Client: The target is a bacterial sulfurtransferase of the TusA family: MDLTNINPEQLLNTCGLTCPMPLLKTKKFLKGMKEGQILEIHGNDPGSKNDIPAWGNKNGNEFLGMSDIDDGVTRYFIKKG

The starting antibody Fv, numbered sequentially along each chain, is: VH: QVQLQQSGAELVRPGTSVKISCKASGYFSSEDLIGWVKQRPGHGLEWIGDIYMAYGVTNYNEKFKGKATLTADTSSSTAYMQLSSLTSEDSAVYFCATETDFDYYWGQGTTLTVSS VL: DIQMTQSSSSFSVSLGDRTTITCKASEDILFLVAWFQQKPGNAPRLLISGASHLATGVPSRFSGSGSGKDYTLSITSLQTEDVATYYCQQQFSFPDTFGGGTKLEIK

Predicted structure:
Amino acid sequence: MDLTNINPEQLLNTCGLTCPMPLLKTKKFLKGMKEGQILEIHGNDPGSKNDIPAWGNKNGNEFLGMSDIDDGVTRYFIKKG
Amino acid sequence: QVQLQQSGAELVRPGTSVKISCKASGYFSSEDLIGWVKQRPGHGLEWIGDIYMAYGVTNYNEKFKGKATLTADTSSSTAYMQLSSLTSEDSAVYFCATETDFDYYWGQGTTLTVSS
Amino acid sequence: DIQMTQSSSSFSVSLGDRTTITCKASEDILFLVAWFQQKPGNAPRLLISGASHLATGVPSRFSGSGSGKDYTLSITSLQTEDVATYYCQQQFSFPDTFGGGTKLEIK
Repeated sequence: MDLTNINPEQLLNTCGLTCPMPLLKTKKFLKGMKEGQILEIHGNDPGSKNDIPAWGNKNGNEFLGMSDIDDGVTRYFIKKG
Repeated sequence: QVQLQQSGAELVRPGTSVKISCKASGYFSSEDLIGWVKQRPGHGLEWIGDIYMAYGVTNYNEKFKGKATLTADTSSSTAYMQLSSLTSEDSAVYFCATETDFDYYWGQGTTLTVSS
Repeated sequence: DIQMTQSSSSFSVSLGDRTTITCKASEDILFLVAWFQQKPGNAPRLLISGASHLATGVPSRFSGSGSGKDYTLSITSLQTEDVATYYCQQQFSFPDTFGGGTKLEIK
């Protein structure tokens, strides 16, 4: 995945939340976004590494990728469909 | 806390339209979603659709496309659901609901009776 | 659409007993299930979100659990105010479908 080519419109921080709360917040936040907009999600919950990608292509959305960054934080990118 | 206040009961004739309102008060943001639910005896609860009030983004259950139209007035914090071409199958209690972070608030319900 | 099946439409249980209400999804819903309580003439009330997260103001005798397709709502030390109909709702894939409801009565 090429993070330099992703220009997210919105950032959602779910750090401190545990499965399935990061996914719940992600789903709710995406509902209000316009088609084609990209959401960047941050989380430090290991379970979300399975959950967010598994859900990210649902409802016409497109999961673009994920990457780990410092302090156990993972970034996820979803395009609103 | 959020409170949702719905418009009153409606008795209408088949083939007409009705518009039900849902006014939010308390710690409600115009950026929150208002959902709509239909409840008939013997049919349980059905999600009709929802609206993101600030930008008017709507999502409709396919079953209700063409039947329900969701709109919002952010200045009055009020969501509306219009039901068109009414039949007896539309007789039900209709609820609005809002989902904030990890809480969920419901309006008191609006009874619609479609009678010939 | 995802189907949500509540296998029992009603139970009768004794005051003070433990009871469970089950809900089965037609596919894996990744814990994205809510439980609602509804008393006659009233709107539903949220009890549980995210399969196990107790909503604000809900008594601790309510709890939720499950994974995959299978989810449960548990009520310990049943009280008279717990007489109601209970619905599960999946929130994984739009439209957010409900189970058929389980009516809880006191013997």

Consultant: Every structure and outcome here is an in silico prediction, based on how a model rates the interface, with nothing measured.

Client: What does light-chain Phe31→Asn do?

Consultant: It is predicted to be tolerated, with no real change. In CDR-L1, phenylalanine rests against target Cys19 and Pro20. Asparagine keeps only Pro20, which light-chain Leu32 now also meets, so the ring seems dispensable. The template stays.

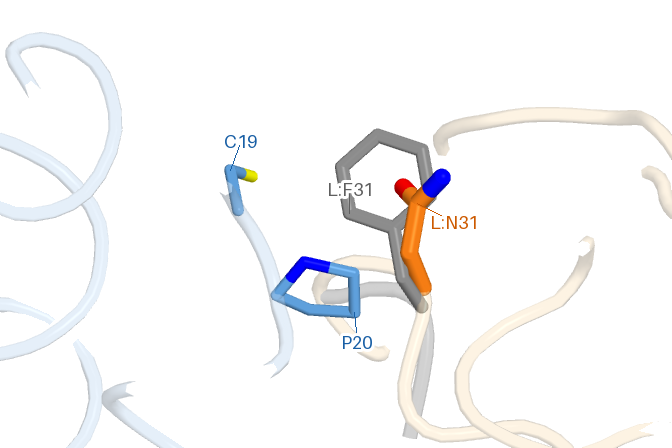
Light-chain Phe31→Asn near target Cys19 and Pro20, with the old side chain gray, the new one orange and target residues blue. The close-ups each come from a single predicted structure, whose polar contacts are dashed; the text follows the consensus of the predictions, so the two can differ.

Client: What about heavy-chain Asp50→Asn with light-chain Glu27→Tyr and Phe94→Tyr?

Consultant: This mutant performs about like the template in silico and is not kept. The pose shifts, and the two acids' salt bridges to target Lys31 and Lys58 disappear. Light-chain Tyr94 retains the backbone hydrogen bond to target Asn59 and adds packing there, perhaps offsetting the losses.

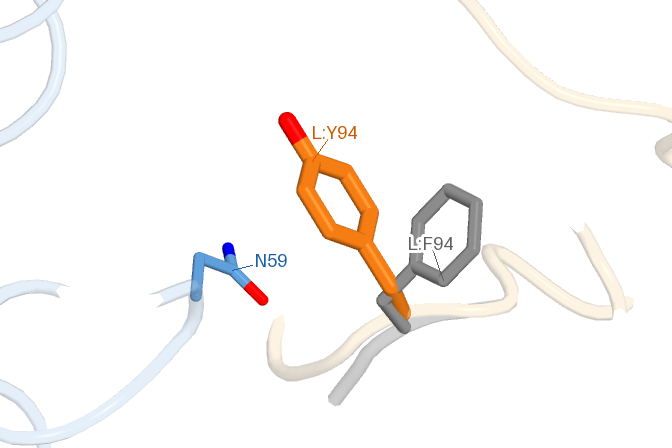
Light-chain Phe94→Tyr beside target Asn59, with the old binder overlaid on the new pose.

Client: And heavy-chain Ser29→Asp and Val57→Ile with light-chain Phe94→Thr?

Consultant: The mutant is more likely to bind, by the model, and becomes the template. In CDR-H2, the longer isoleucine settles against target Met33, which valine only grazed, and heavy-chain Asn59 gains a hydrogen bond to the target's Lys31 backbone. Heavy-chain Asp29 makes no lasting contact, while light-chain Thr94 preserves the backbone bond. The added hydrophobic contact may help, but no mutation is isolated.

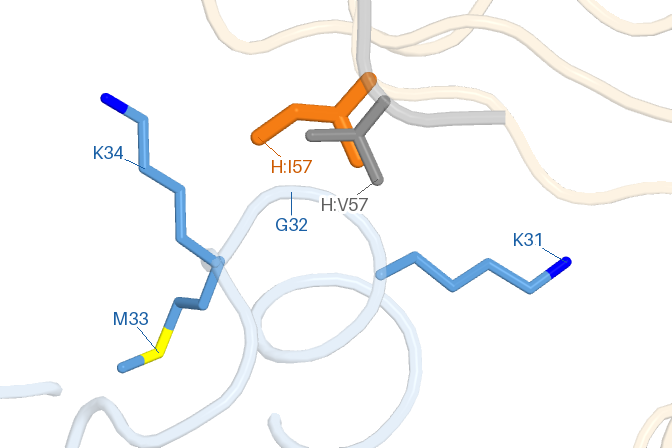
Heavy-chain Val57→Ile with target Lys31, Gly32, Met33 and Lys34.

Client: How do heavy-chain Asp50→Glu and Ile57→Val fare with light-chain Ser49→Arg?

Consultant: They underperform in silico. Glutamate still pairs with target Lys31, and the framework arginine reaches target Leu24. However, valine gives up target Met33, and the hydrogen bonds from heavy-chain Asn59 and light-chain Thr94 vanish, which may outweigh the gain.

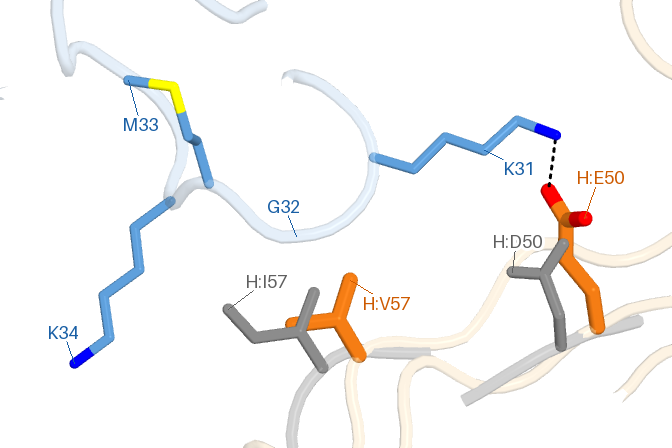
Heavy-chain Ile57→Val and Asp50→Glu near target Lys31 through Lys34.

Client: What about light-chain Asp96→Asn alone?

Consultant: It is predicted to be severely damaging. This CDR-L3 aspartate forms salt bridges with target Lys27 and Lys31, one helical turn apart. Asparagine, similar in size but neutral, holds neither, and light-chain Gln91 loses its backbone bond to target Lys27. The charge appears essential.

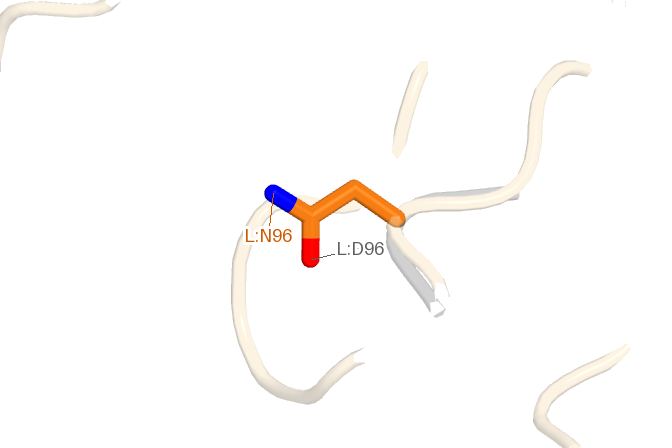
Light-chain Asp96→Asn, with the old binder overlaid on the new pose and no target residue near enough to draw.

Client: Suppose we combine heavy-chain Asp50→Gly and Tyr52→Phe with light-chain Leu32→Ile?

Consultant: By the model, that mutant is far less likely to bind. Glycine forfeits the salt bridge to target Lys31, and light-chain Asp96 loses target Lys27. Phenylalanine adds packing on target Lys31, while isoleucine trades target Pro20 for Lys27. An earlier mutant tolerated losing the heavy-chain Asp50 bridge, so the damage probably involves more than that.

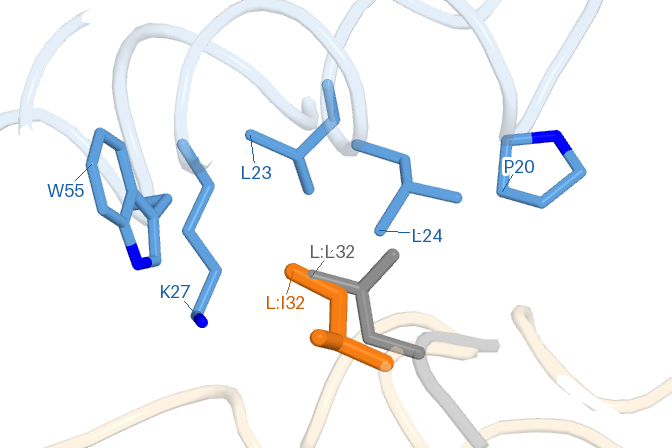
Light-chain Leu32→Ile among target Pro20, Leu23, Leu24, Lys27 and Trp55.

Client: And light-chain Leu32→Gly by itself?

Consultant: It underperforms badly in silico, and the model cannot place the antibody reliably. Leucine covers a hydrophobic patch formed by target Pro20, Leu23 and Leu24. Glycine has no side chain to offer, which probably removes a central anchor.

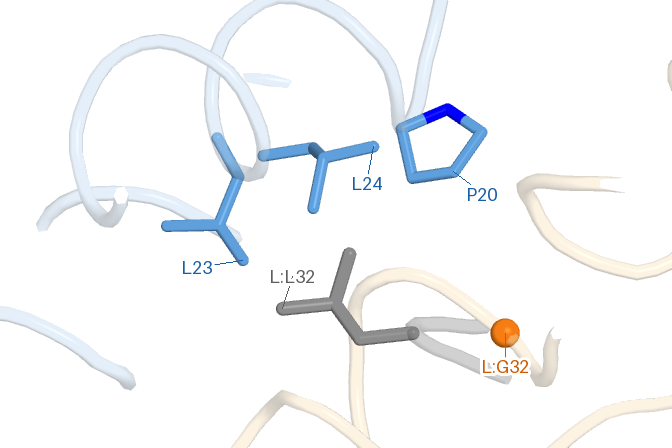
Light-chain Leu32→Gly overlaid on the earlier pose, beside target Pro20, Leu23 and Leu24.

Client: What happens with heavy-chain Ile57→Leu plus light-chain Leu32→Phe and Asp96→Tyr?

Consultant: The combination is predicted to be very damaging, leaving no trustworthy pose. Tyrosine removes the charge facing target Lys27 and Lys31, which might suffice. The other mutations reshape side chains that met target Met33 and the hydrophobic patch, but their share is unknown.

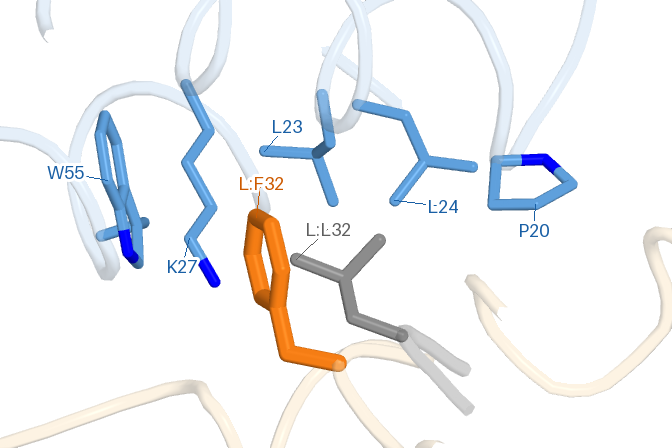
Light-chain Leu32→Phe with target Pro20, Leu23, Leu24, Lys27 and Trp55.

Client: How about heavy-chain Asp50→Ala and Phe102→Leu with light-chain Ser93→Gly?

Consultant: Binding becomes much less likely, by the model, and the pose is uncertain. The mutant lacks an acid that paired with target Lys31 and the CDR-H3 ring that lay on target Met21. The serine only brushed target Asn59, though glycine could loosen its loop. The effects cannot be separated.

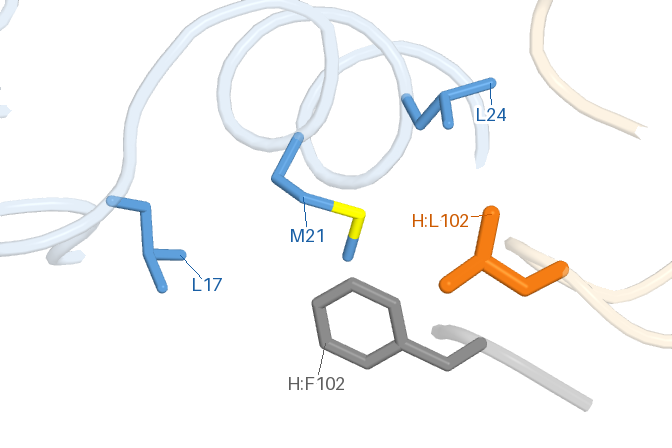
Heavy-chain Phe102→Leu near target Leu17, Met21 and Leu24.

Client: What does light-chain Asp96→Glu do?

Consultant: It outperforms the template in silico and replaces it. Both salt bridges, to target Lys27 and Lys31, survive, and heavy-chain Glu99 gains one with target Lys28. The extra methylene may let the antibody sit more comfortably against this basic helix while keeping the charge.

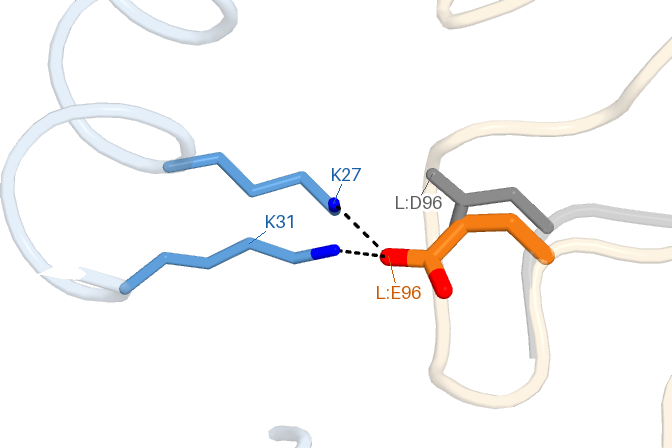
Light-chain Asp96→Glu with target Lys27 and Lys31.

Client: And heavy-chain Asn59→Thr with light-chain Ser93→Asn and Thr94→His?

Consultant: These are predicted to be damaging. The new CDR-L3 residues add packing on target Lys58 and Asn59. But threonine drops the hydrogen bond to the target's Lys31 backbone, and the heavy chain loses packing on target Lys28, Lys31 and Met33. The light chain's gains apparently fail to compensate.

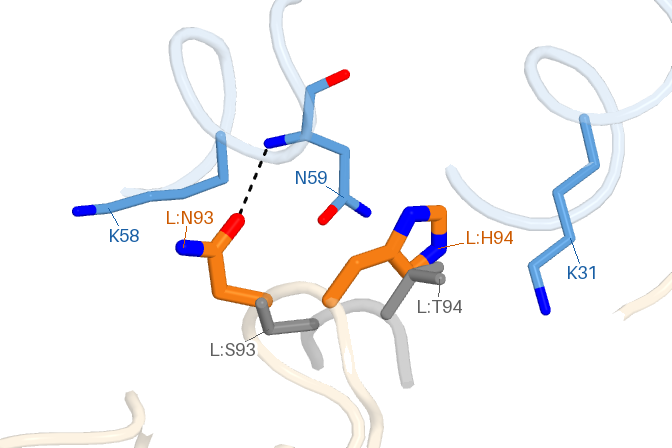
Light-chain Ser93→Asn and Thr94→His near target Lys31, Lys58 and Asn59.

Client: What about heavy-chain Thr100→Ile?

Consultant: The model finds this mutant more likely to bind, so it is the new template. Either side chain only skims target Lys28, so direct contact does not explain it. That lysine gains a salt bridge from heavy-chain Asp32 and a backbone hydrogen bond from heavy-chain Glu99, suggesting an indirect effect through CDR-H3.

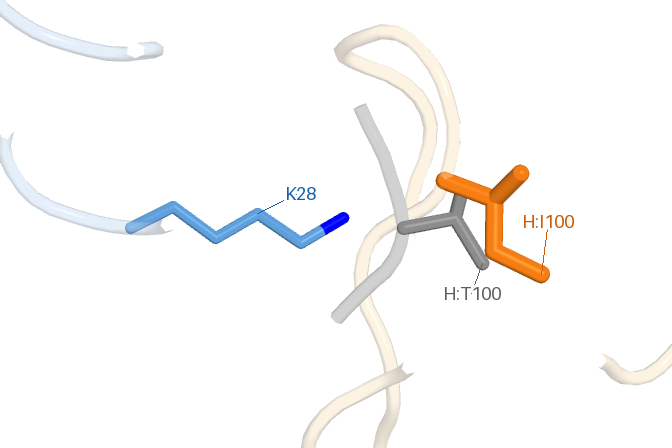
Heavy-chain Thr100→Ile beside target Lys28.

Client: How do heavy-chain Leu33→Ser and Ala54→Glu fare with light-chain Phe31→Asn?

Consultant: Together they are predicted to be advantageous, and all enter the template. Serine gives up packing on target Lys31, but heavy-chain Tyr52 takes it up and bonds to the target's Lys28 backbone, although the two bonds just gained at Lys28 go. Glutamate makes no lasting contact, and asparagine again keeps only target Pro20. Serine may make room for the tyrosine, but the credit cannot be assigned.

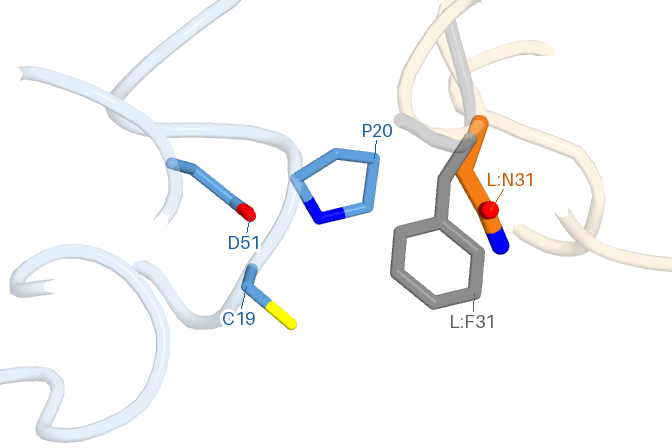
Light-chain Phe31→Asn with target Cys19, Pro20 and Asp51.

Client: And heavy-chain Asp50→Ile and Asn59→Glu with light-chain Leu32→Val?

Consultant: This mutant underperforms sharply in silico and adopts a different pose. Isoleucine and glutamate meet target Lys28 and Lys25, where their predecessors held Lys31. Valine leaves the hydrophobic patch for target Gln10. Disturbing both regions probably undoes the original fit.

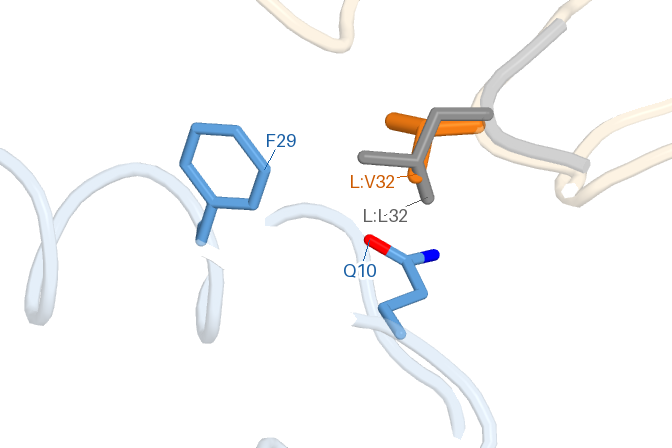
Light-chain Leu32→Val near target Gln10 and Phe29, with the old binder overlaid on the new pose.

Client: What does heavy-chain Phe102→Arg do?

Consultant: It is predicted to be highly damaging, with no dependable pose. The ring sits against target Leu17, Met21 and Leu24. Arginine likely suits that greasy surface poorly, and it brings positive charge toward a lysine-rich helix.

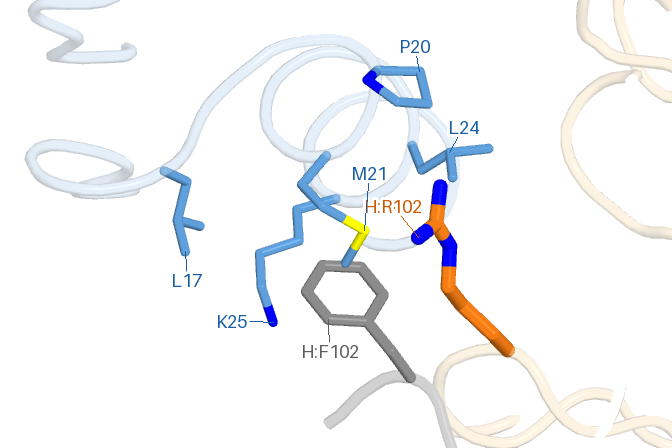
Heavy-chain Phe102→Arg among target Leu17, Pro20, Met21, Leu24 and Lys25.

Client: What about heavy-chain Tyr55→Arg and Tyr104→Asn with light-chain Gly50→Val?

Consultant: The mutant is less likely to bind, by the model, and the template stands. Arginine exchanges packing on target Lys34 for contact with Gly32, including a backbone bond. Asparagine loses a faint touch on target Lys28, and valine gains target Pro20 and Met21. Meanwhile, heavy-chain Ile57 loses target Met33 and heavy-chain Phe102 loses target Leu17 and Leu24, plausibly the greater cost.

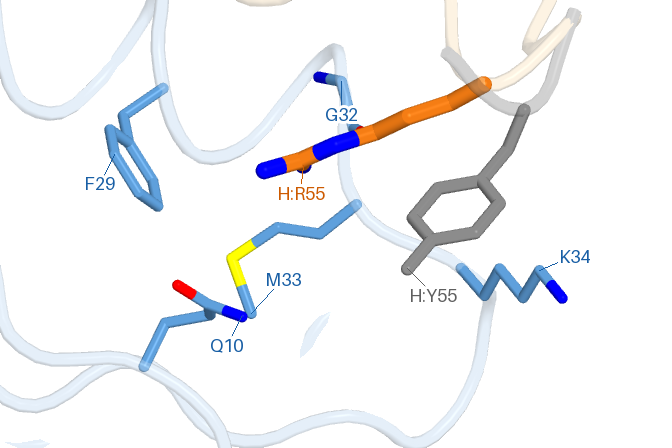
Heavy-chain Tyr55→Arg with target Gln10, Phe29, Gly32, Met33 and Lys34.

Client: Which design comes out best overall?

Consultant: The template carrying heavy-chain Ser29→Asp, Leu33→Ser, Ala54→Glu, Val57→Ile and Thr100→Ile, plus light-chain Phe31→Asn, Phe94→Thr and Asp96→Glu. It far outperforms the start in silico, with a confidently predicted interface.

Its sequence is: VH: QVQLQQSGAELVRPGTSVKISCKASGYFDSEDSIGWVKQRPGHGLEWIGDIYMEYGITNYNEKFKGKATLTADTSSSTAYMQLSSLTSEDSAVYFCATEIDFDYYWGQGTTLTVSS VL: DIQMTQSSSSFSVSLGDRTTITCKASEDILNLVAWFQQKPGNAPRLLISGASHLATGVPSRFSGSGSGKDYTLSITSLQTEDVATYYCQQQFSTPETFGGGTKLEIK

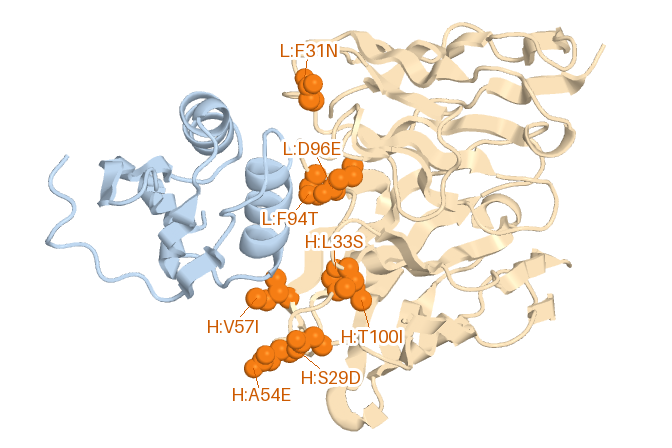
The final complex, with the target pale blue, the binder pale orange and side chains that differ from the start as orange spheres.

Client: So what does this target want from a binder?

Consultant: The predictions favor acids facing target Lys27, Lys28 and Lys31. The clearest case is light-chain position 96, where glutamate beats aspartate, supported by heavy-chain Asp50 and Glu99. They also favor hydrophobic cover, with light-chain Leu32 on target Pro20, Leu23 and Leu24, and heavy-chain Phe102 on target Leu17, Met21 and Leu24.

Around that core, heavy-chain Tyr52, Tyr55 and Ile57 pack along target Lys31 to Lys34, and light-chain Leu30 and Phe92 meet target Trp55. Heavy-chain Ile100 seems to help indirectly, while light-chain positions 31 and 94 accept smaller polar residues.

The predictions argue against neutralizing light-chain position 96, putting arginine at heavy-chain position 102, or replacing light-chain Leu32, though only glycine is tested alone there. New contacts elsewhere do not seem to repay losses at these anchors.